# A nanobody interface on a DUF4258 protein from Nitrospirota

The target was a DUF4258 domain-containing protein from Nitrospirota, and the sequence used may represent one domain of it. Its binding site lay across several strands and adjoining loops, where hydrophobic side chains were bordered by charged ones.

Target sequence: MELRFTRHAKNRNRQIQATTFEILECIENPDSYYIQADGKEIAIKASGNKLLKIVFRRGLAGYEIITIIDRNQ

The binder was a nanobody (VHH) of 118 residues, with this starting sequence: QWQLVESGGGLVQAGGSLRLSCTASGFTSSGFENGWYRQTAGNEREWVAFILMNGKEVYADSVKGRFTISRDNAKNTVYLQMNSLKPEDTAVYYCATDEDPESEDLSWGQGTPVTVSS

Computed backbone of the complex, before any changes:
């Protein structure tokens, strides 16, 4: 699976430093998952000392990461 | 506009228990993520526990097995049951809520101090 980041998601991840593994684990094995009315998907997972929330869309070859949030900053 | 009110903090001896409450007024917190943070002097706030939209509870490693988060949607109230308290748990405890599934920011209460004496 390929991850494509929006500019916003790249900027957020500079602070958060979520690895590709952590992002894929959140998306593919979430603790909580739901779909917004506009088709965006939201996955949430506690992983080590991070509580990740990822807003994404499914693409042809993987996921487009719209934003990344760490509730533990 | 969320207004969050924490209560239940105080002074307790090590090994004791406290139950914190956070009541939301103005809006229901049903269907959103709710959580607890804590902050010690000179440090950033740290995540303690969250209850997710689907009802799943997640905990920071430092509190697993000792703290339990729960939610009573009829009362718009989130609880943190803190057992086997340690002096290291001394902090100001804040409840937090996510107003919107996509929200990048949390709404915060004003905090309730907890002191655990040795």

All structures were computed, and each statement about binding is a prediction drawn from the modelled interface, not a measurement. Residues are numbered sequentially along each chain rather than by an antibody convention.

In the starting model, the binder's framework residue Trp47 and CDR2 residues Phe50, Leu52 and Val58 covered a hydrophobic patch formed by target Ile44, Ala46 and Leu51. The acidic CDR3 faced basic target residues, including Lys53 and Arg71. A script chose the mutations, and each candidate was built on and compared with the best design so far, called the template.

## CDR1 and the periphery of the site

The first candidate carried proline in place of Thr28 in CDR1, a mutation predicted to be harmless. Neither residue made steady contact with the target, which may explain why the backbone restriction imposed by proline was tolerated. With nothing gained overall, the starting design remained the template.

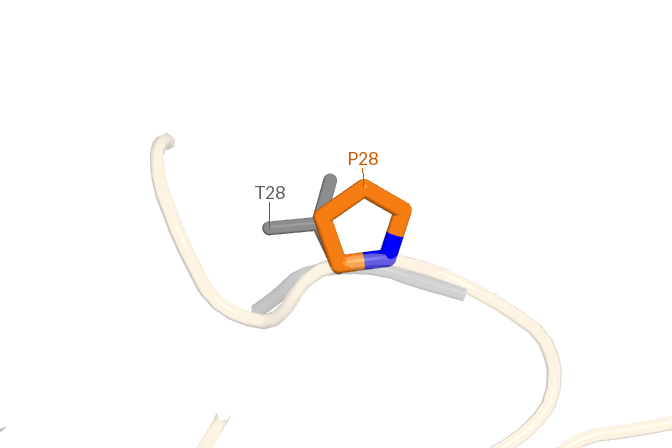
Proline in place of binder Thr28, with the old side chain gray and the new one orange; target residues, blue in close-ups, are too distant to appear. These views use one predicted model apiece and draw its polar contacts as dashes; the text goes by what most predictions agree on, which may be fewer bonds.

When proline in place of Thr28 was combined with leucine in place of Glu57 in CDR2, computed binding stayed about level. Neither position engaged the target steadily before or after, so the new leucine apparently had no target surface to bury itself against. The pair was not retained.

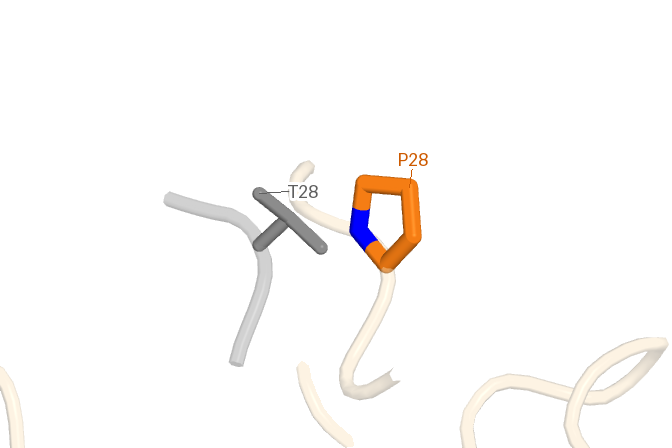
Proline in place of binder Thr28, with no target residue near enough to be drawn.

## CDR3 at the basic edge, and the neighbouring loops

Tyrosine in place of Asp98 and histidine in place of Glu104, both in CDR3, were together predicted to be harmless. Asp98 had formed salt bridges with target Lys53 and Arg71, whereas the tyrosine simply lay against Arg71. The histidine kept contact with target Ile69 but gave up the glutamate's salt bridge to Arg12 and its hydrogen bonds to His8, Thr67 and Arg71. New contacts elsewhere, including those of binder Trp47 with target Ala46 and Asn49, may have compensated. The template was unchanged.

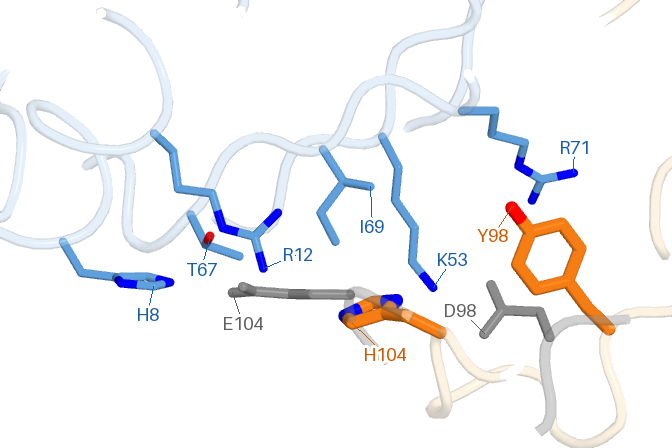
Histidine in place of binder Glu104 and tyrosine in place of Asp98, with target His8, Arg12, Lys53, Thr67, Ile69 and Arg71.

Alanine in place of Ser29 in CDR1 left computed binding essentially where it was. Neither side chain had a lasting partner on the target, suggesting that the serine hydroxyl was dispensable. The mutation was set aside.

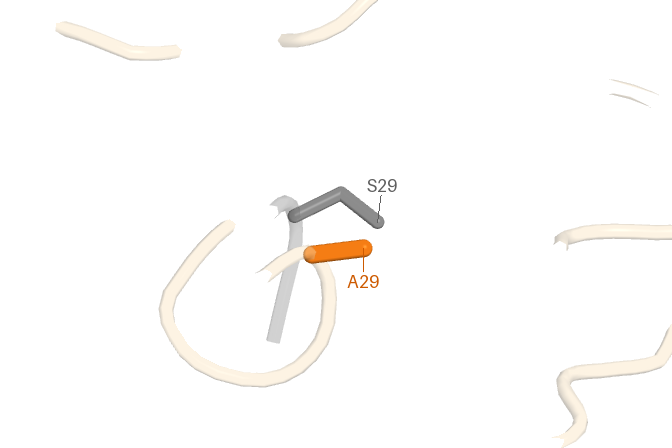
Alanine in place of binder Ser29, with no target residue within drawing range.

The next candidate paired valine in place of Ser29 with tyrosine in place of Leu106 in CDR3, and was predicted to be neither helpful nor harmful. Position 29 again made no steady contact. Leu106 had rested against target Arg71, which the tyrosine only grazed, and the backbone hydrogen bonds from binder Ser103 and Glu104 to that arginine disappeared. This part of CDR3 seemed able to loosen at little cost, but neither mutation was kept.

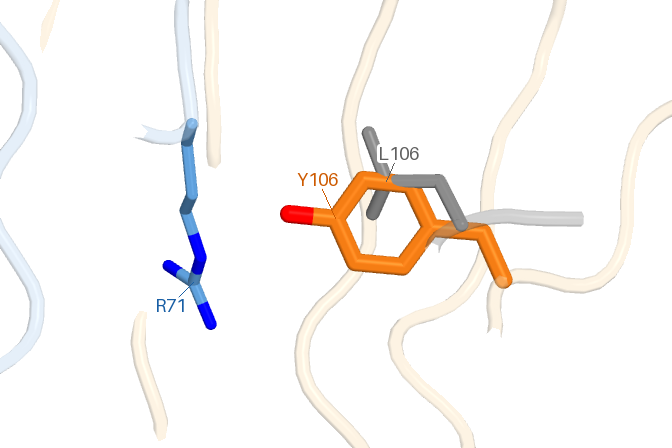
Tyrosine in place of binder Leu106, beside target Arg71.

## CDR2 and CDR3 across the target's strands

With asparagine in place of Leu52 in CDR2 and leucine in place of Ser103 in CDR3, computed binding went down. In the template, Leu52 fitted against target Asp31, Ser32 and Ile44, and Ser103 made a backbone hydrogen bond to target Arg71. The candidate could not be placed reliably on the target, so its contacts were unknown. A polar amide would plausibly suit Ile44 less well than leucine did, although the effects of the two mutations could not be separated. Both were discarded.

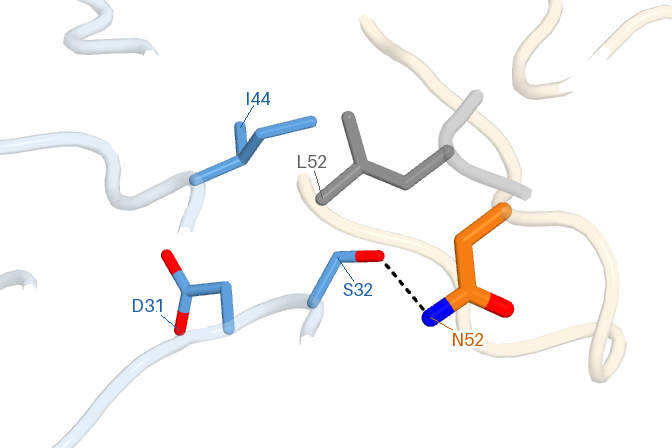
Asparagine in place of binder Leu52, with target Asp31, Ser32 and Ile44.

With leucine in place of Met53 in CDR2 and lysine in place of Glu99 in CDR3, computed binding went up. The leucine leaned on target Tyr34 as the methionine had, and position 99 had no steady target contact with either charge. The contacts therefore offered no clear explanation, and this candidate alone could not assign the gain to either mutation. Both entered the template.

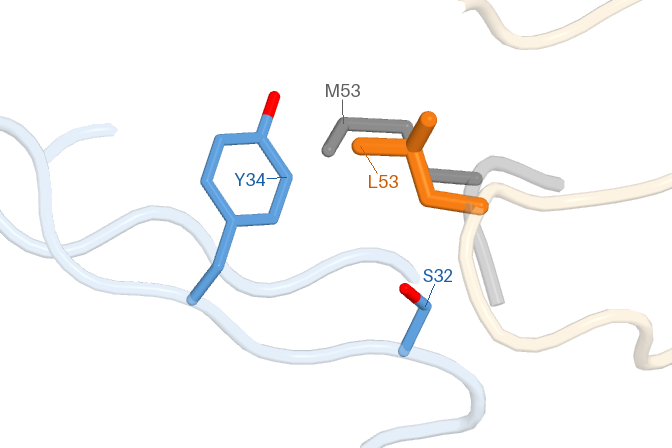
Leucine in place of binder Met53, with target Ser32 and Tyr34.

Leucine in place of Asp98 in CDR3 was predicted to be helpful. The aspartate's salt bridges with target Lys53 and Arg71 were lost, and the leucine only brushed Arg71. That arginine, however, gained a salt bridge with binder Glu33 and packing from binder Phe50, while binder Trp47 reached target Lys50. Charged groups must shed water to pair at an interface, so the aspartate may have contributed less than the arrangement that replaced it. Leu98 was carried forward alongside Leu53 and Lys99.

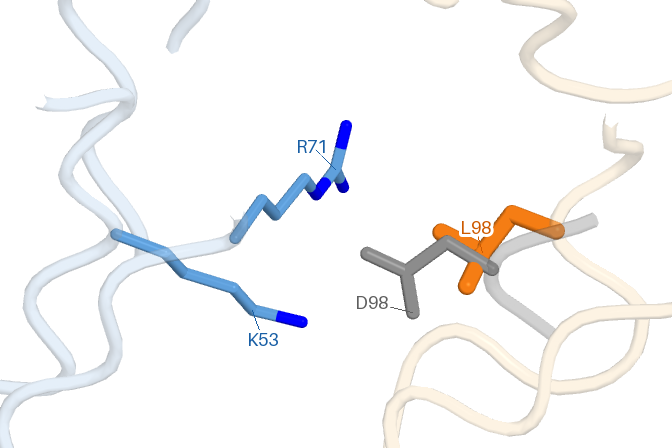
Leucine in place of binder Asp98, with target Lys53 and Arg71.

Methionine in place of Leu53, restoring the original CDR2 residue, sent computed binding sharply down. The methionine packed against target Tyr34, which the leucine by now scarcely reached, but binder Trp47 and Asp61 lost their respective contacts with target Lys50 and Gly48. Closer contact at Tyr34 may thus have come at the expense of the framework's fit. Leu53 stayed, and the result suggested that it had contributed to the gain seen when it arrived with Lys99.

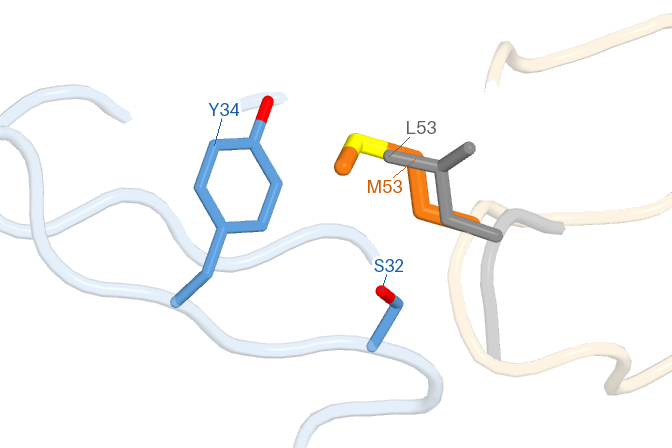
Methionine in place of binder Leu53, with target Ser32 and Tyr34.

## The hydrophobic patch and its polar rim

Tyrosine in place of Phe50 in CDR2 was predicted to be very harmful. Either ring lay against target Leu51 and Arg71, but with tyrosine, binder Trp47 lost its hydrogen bond to the backbone of target Asn49 and its contact with Lys50. Binder Val58 also parted from target Leu51. Accommodating the added hydroxyl probably disturbed the neighbouring packing, and phenylalanine was retained.

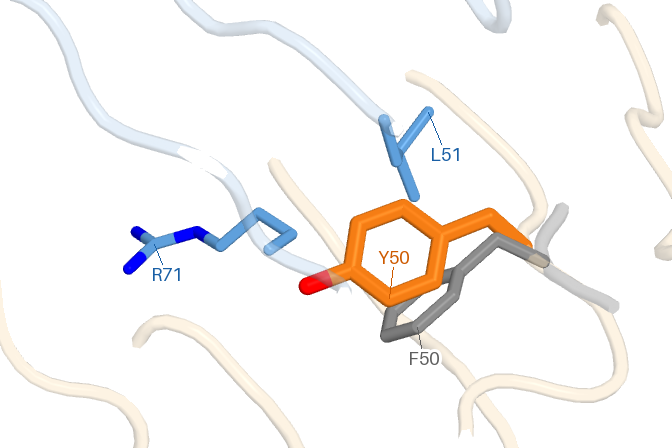
Tyrosine in place of binder Phe50, with target Leu51 and Arg71.

Aspartate in place of Glu33 in CDR1 brought computed binding down. The shorter side chain preserved the salt bridge with target Arg71 and also packed against it, so no lost contact accounted for the result. Glutamate, whose extra methylene may allow better pairing geometry, stayed in the template.

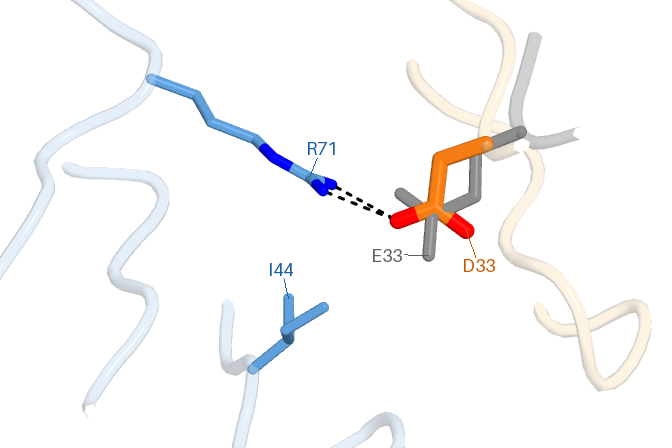
Aspartate in place of binder Glu33, with target Ile44 and Arg71.

For aspartate in place of Asn54 in CDR2, computed binding went down steeply. The asparagine had hydrogen-bonded to the backbone of target Asp31, whereas the aspartate bonded to target Ser32. Binder Lys56 also exchanged its salt bridge with Asp31 for a hydrogen bond to that residue's backbone. Replacing an amide donor with a negative charge beside an acidic target residue was a likely cause, and the mutation was rejected.

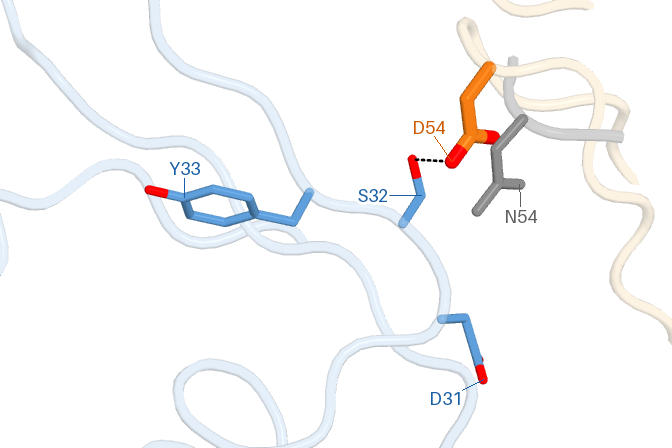
Aspartate in place of binder Asn54, with target Asp31, Ser32 and Tyr33.

## CDR3 beside target Arg71

Tryptophan in place of Leu98, together with leucine in place of Glu102, was predicted to be harmful. Both CDR3 positions made closer contact than before: the tryptophan settled against target Arg71, and the leucine against target Gln36, Ile42 and Val55, where the glutamate had only skimmed Gln36 and Lys53. Meanwhile, binder Phe50 lost contact with target Arg71, and binder Val58 with target Leu51. The new packing may have displaced more useful interactions, though neither mutation could be blamed individually. Neither was adopted.

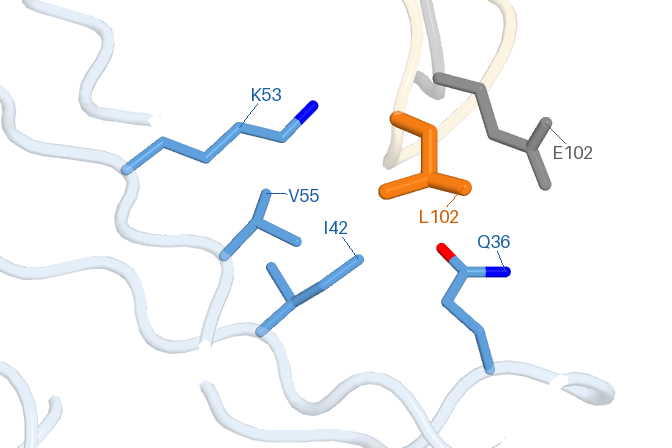
Leucine in place of binder Glu102, with target Gln36, Ile42, Lys53 and Val55.

Glycine in place of Leu98 also took computed binding down. The leucine's light contact with target Arg71 vanished, as did the packing of binder Trp47 and Asp61 against target Lys50 and Gly48. Salt bridges gained elsewhere did not make up the difference. Since glycine is also uncharged, leucine presumably offered more than the removal of an acid, perhaps by filling space or restraining the loop, and it was kept.

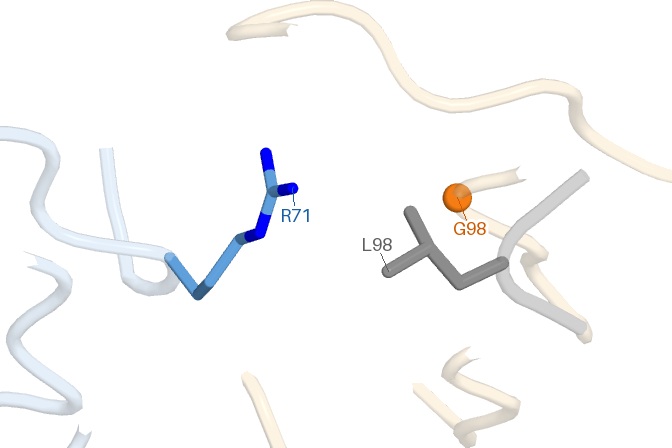
Glycine in place of binder Leu98, beside target Arg71.

## The flanks of the interface

A candidate with tryptophan in place of Leu52 and asparagine in place of Lys56, both in CDR2, was predicted to be harmful to binding. The tryptophan still touched target Ser32 and Ile44 but traded Asp31 for Leu51. The asparagine hydrogen-bonded to the backbone of target Asp31, replacing the lysine's salt bridge, and binder Trp47 lost contacts with target Ala46, Asn49 and Lys50. The added bulk, the missing charge or both could have been responsible, and the template stood.

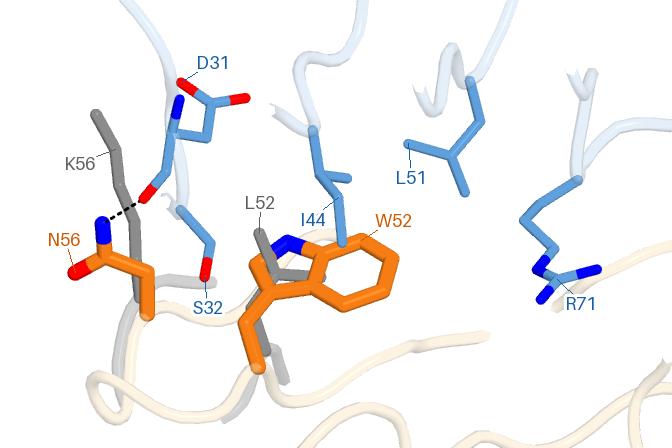
Tryptophan in place of binder Leu52 and asparagine in place of Lys56, with target Asp31, Ser32, Ile44, Leu51 and Arg71.

With threonine in place of Ser103 in CDR3, computed binding went up. Neither residue contacted the target steadily, and the new contacts arose in the framework: binder Trp47 packed against target Asn49, and binder Asp61 formed backbone hydrogen bonds with target Gly48 and Asn49. The branched threonine may have restricted CDR3 and altered how the nanobody sat, although the contacts did not establish this. The mutation joined the template.

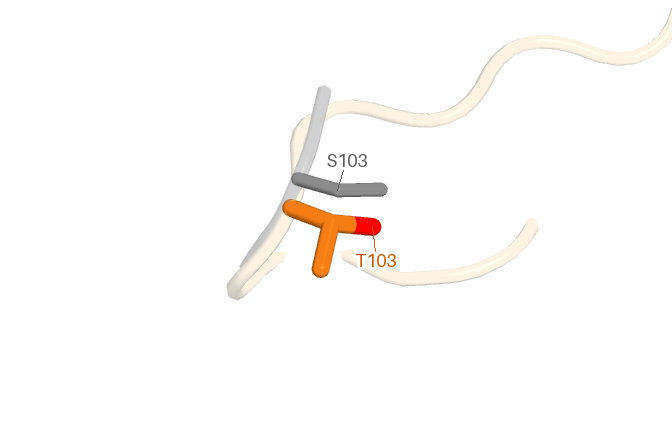
Threonine in place of binder Ser103, with no target residue close enough to be shown.

## The interface as a whole

The best design overall carried leucine in place of Met53, leucine in place of Asp98, lysine in place of Glu99 and threonine in place of Ser103. Its computed binding was far above that of the starting design, and its interface was predicted with moderate confidence.

Final sequence: QWQLVESGGGLVQAGGSLRLSCTASGFTSSGFENGWYRQTAGNEREWVAFILLNGKEVYADSVKGRFTISRDNAKNTVYLQMNSLKPEDTAVYYCATLKDPETEDLSWGQGTPVTVSS

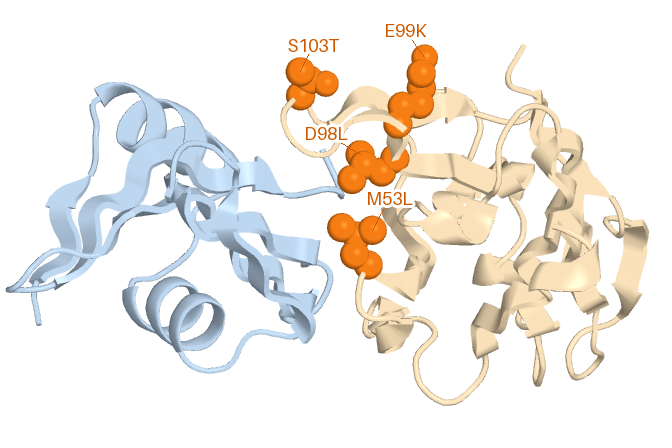
The whole final complex, with the target pale blue, the binder pale orange and the side chains that differ from the start as orange spheres.

The predictions favored a binder that covered target Ile44, Ala46 and Leu51 with the hydrophobic side chains of Trp47, Phe50, Leu52 and Val58. Framework residues Trp47, Asp61 and Ser62 held the target segment from Gly48 to Lys50, and several candidates with lower computed binding lost contact there. Target Asp31 was best served by a neutral amide at binder position 54, with Lys56 supplying a salt bridge. On the basic edge, binder Glu33 paired with target Arg71 and binder Glu104 with target Lys53 and Arg71, supported by hydrogen bonds from binder Tyr37 and Pro101.

The models also preferred leucine at binder positions 53 and 98 and threonine at 103, although these residues made little or no direct contact. They disfavored a hydroxyl on the ring at 50, a shorter acid at 33, a negative charge at 54, methionine at 53 and glycine at 98. Replacing Leu52 or placing tryptophan at 98 also looked unfavorable, but these were tested only in pairs of mutations. Overall, the predictions favored preserving the fit of the framework and CDR2 over adding contacts at any single position.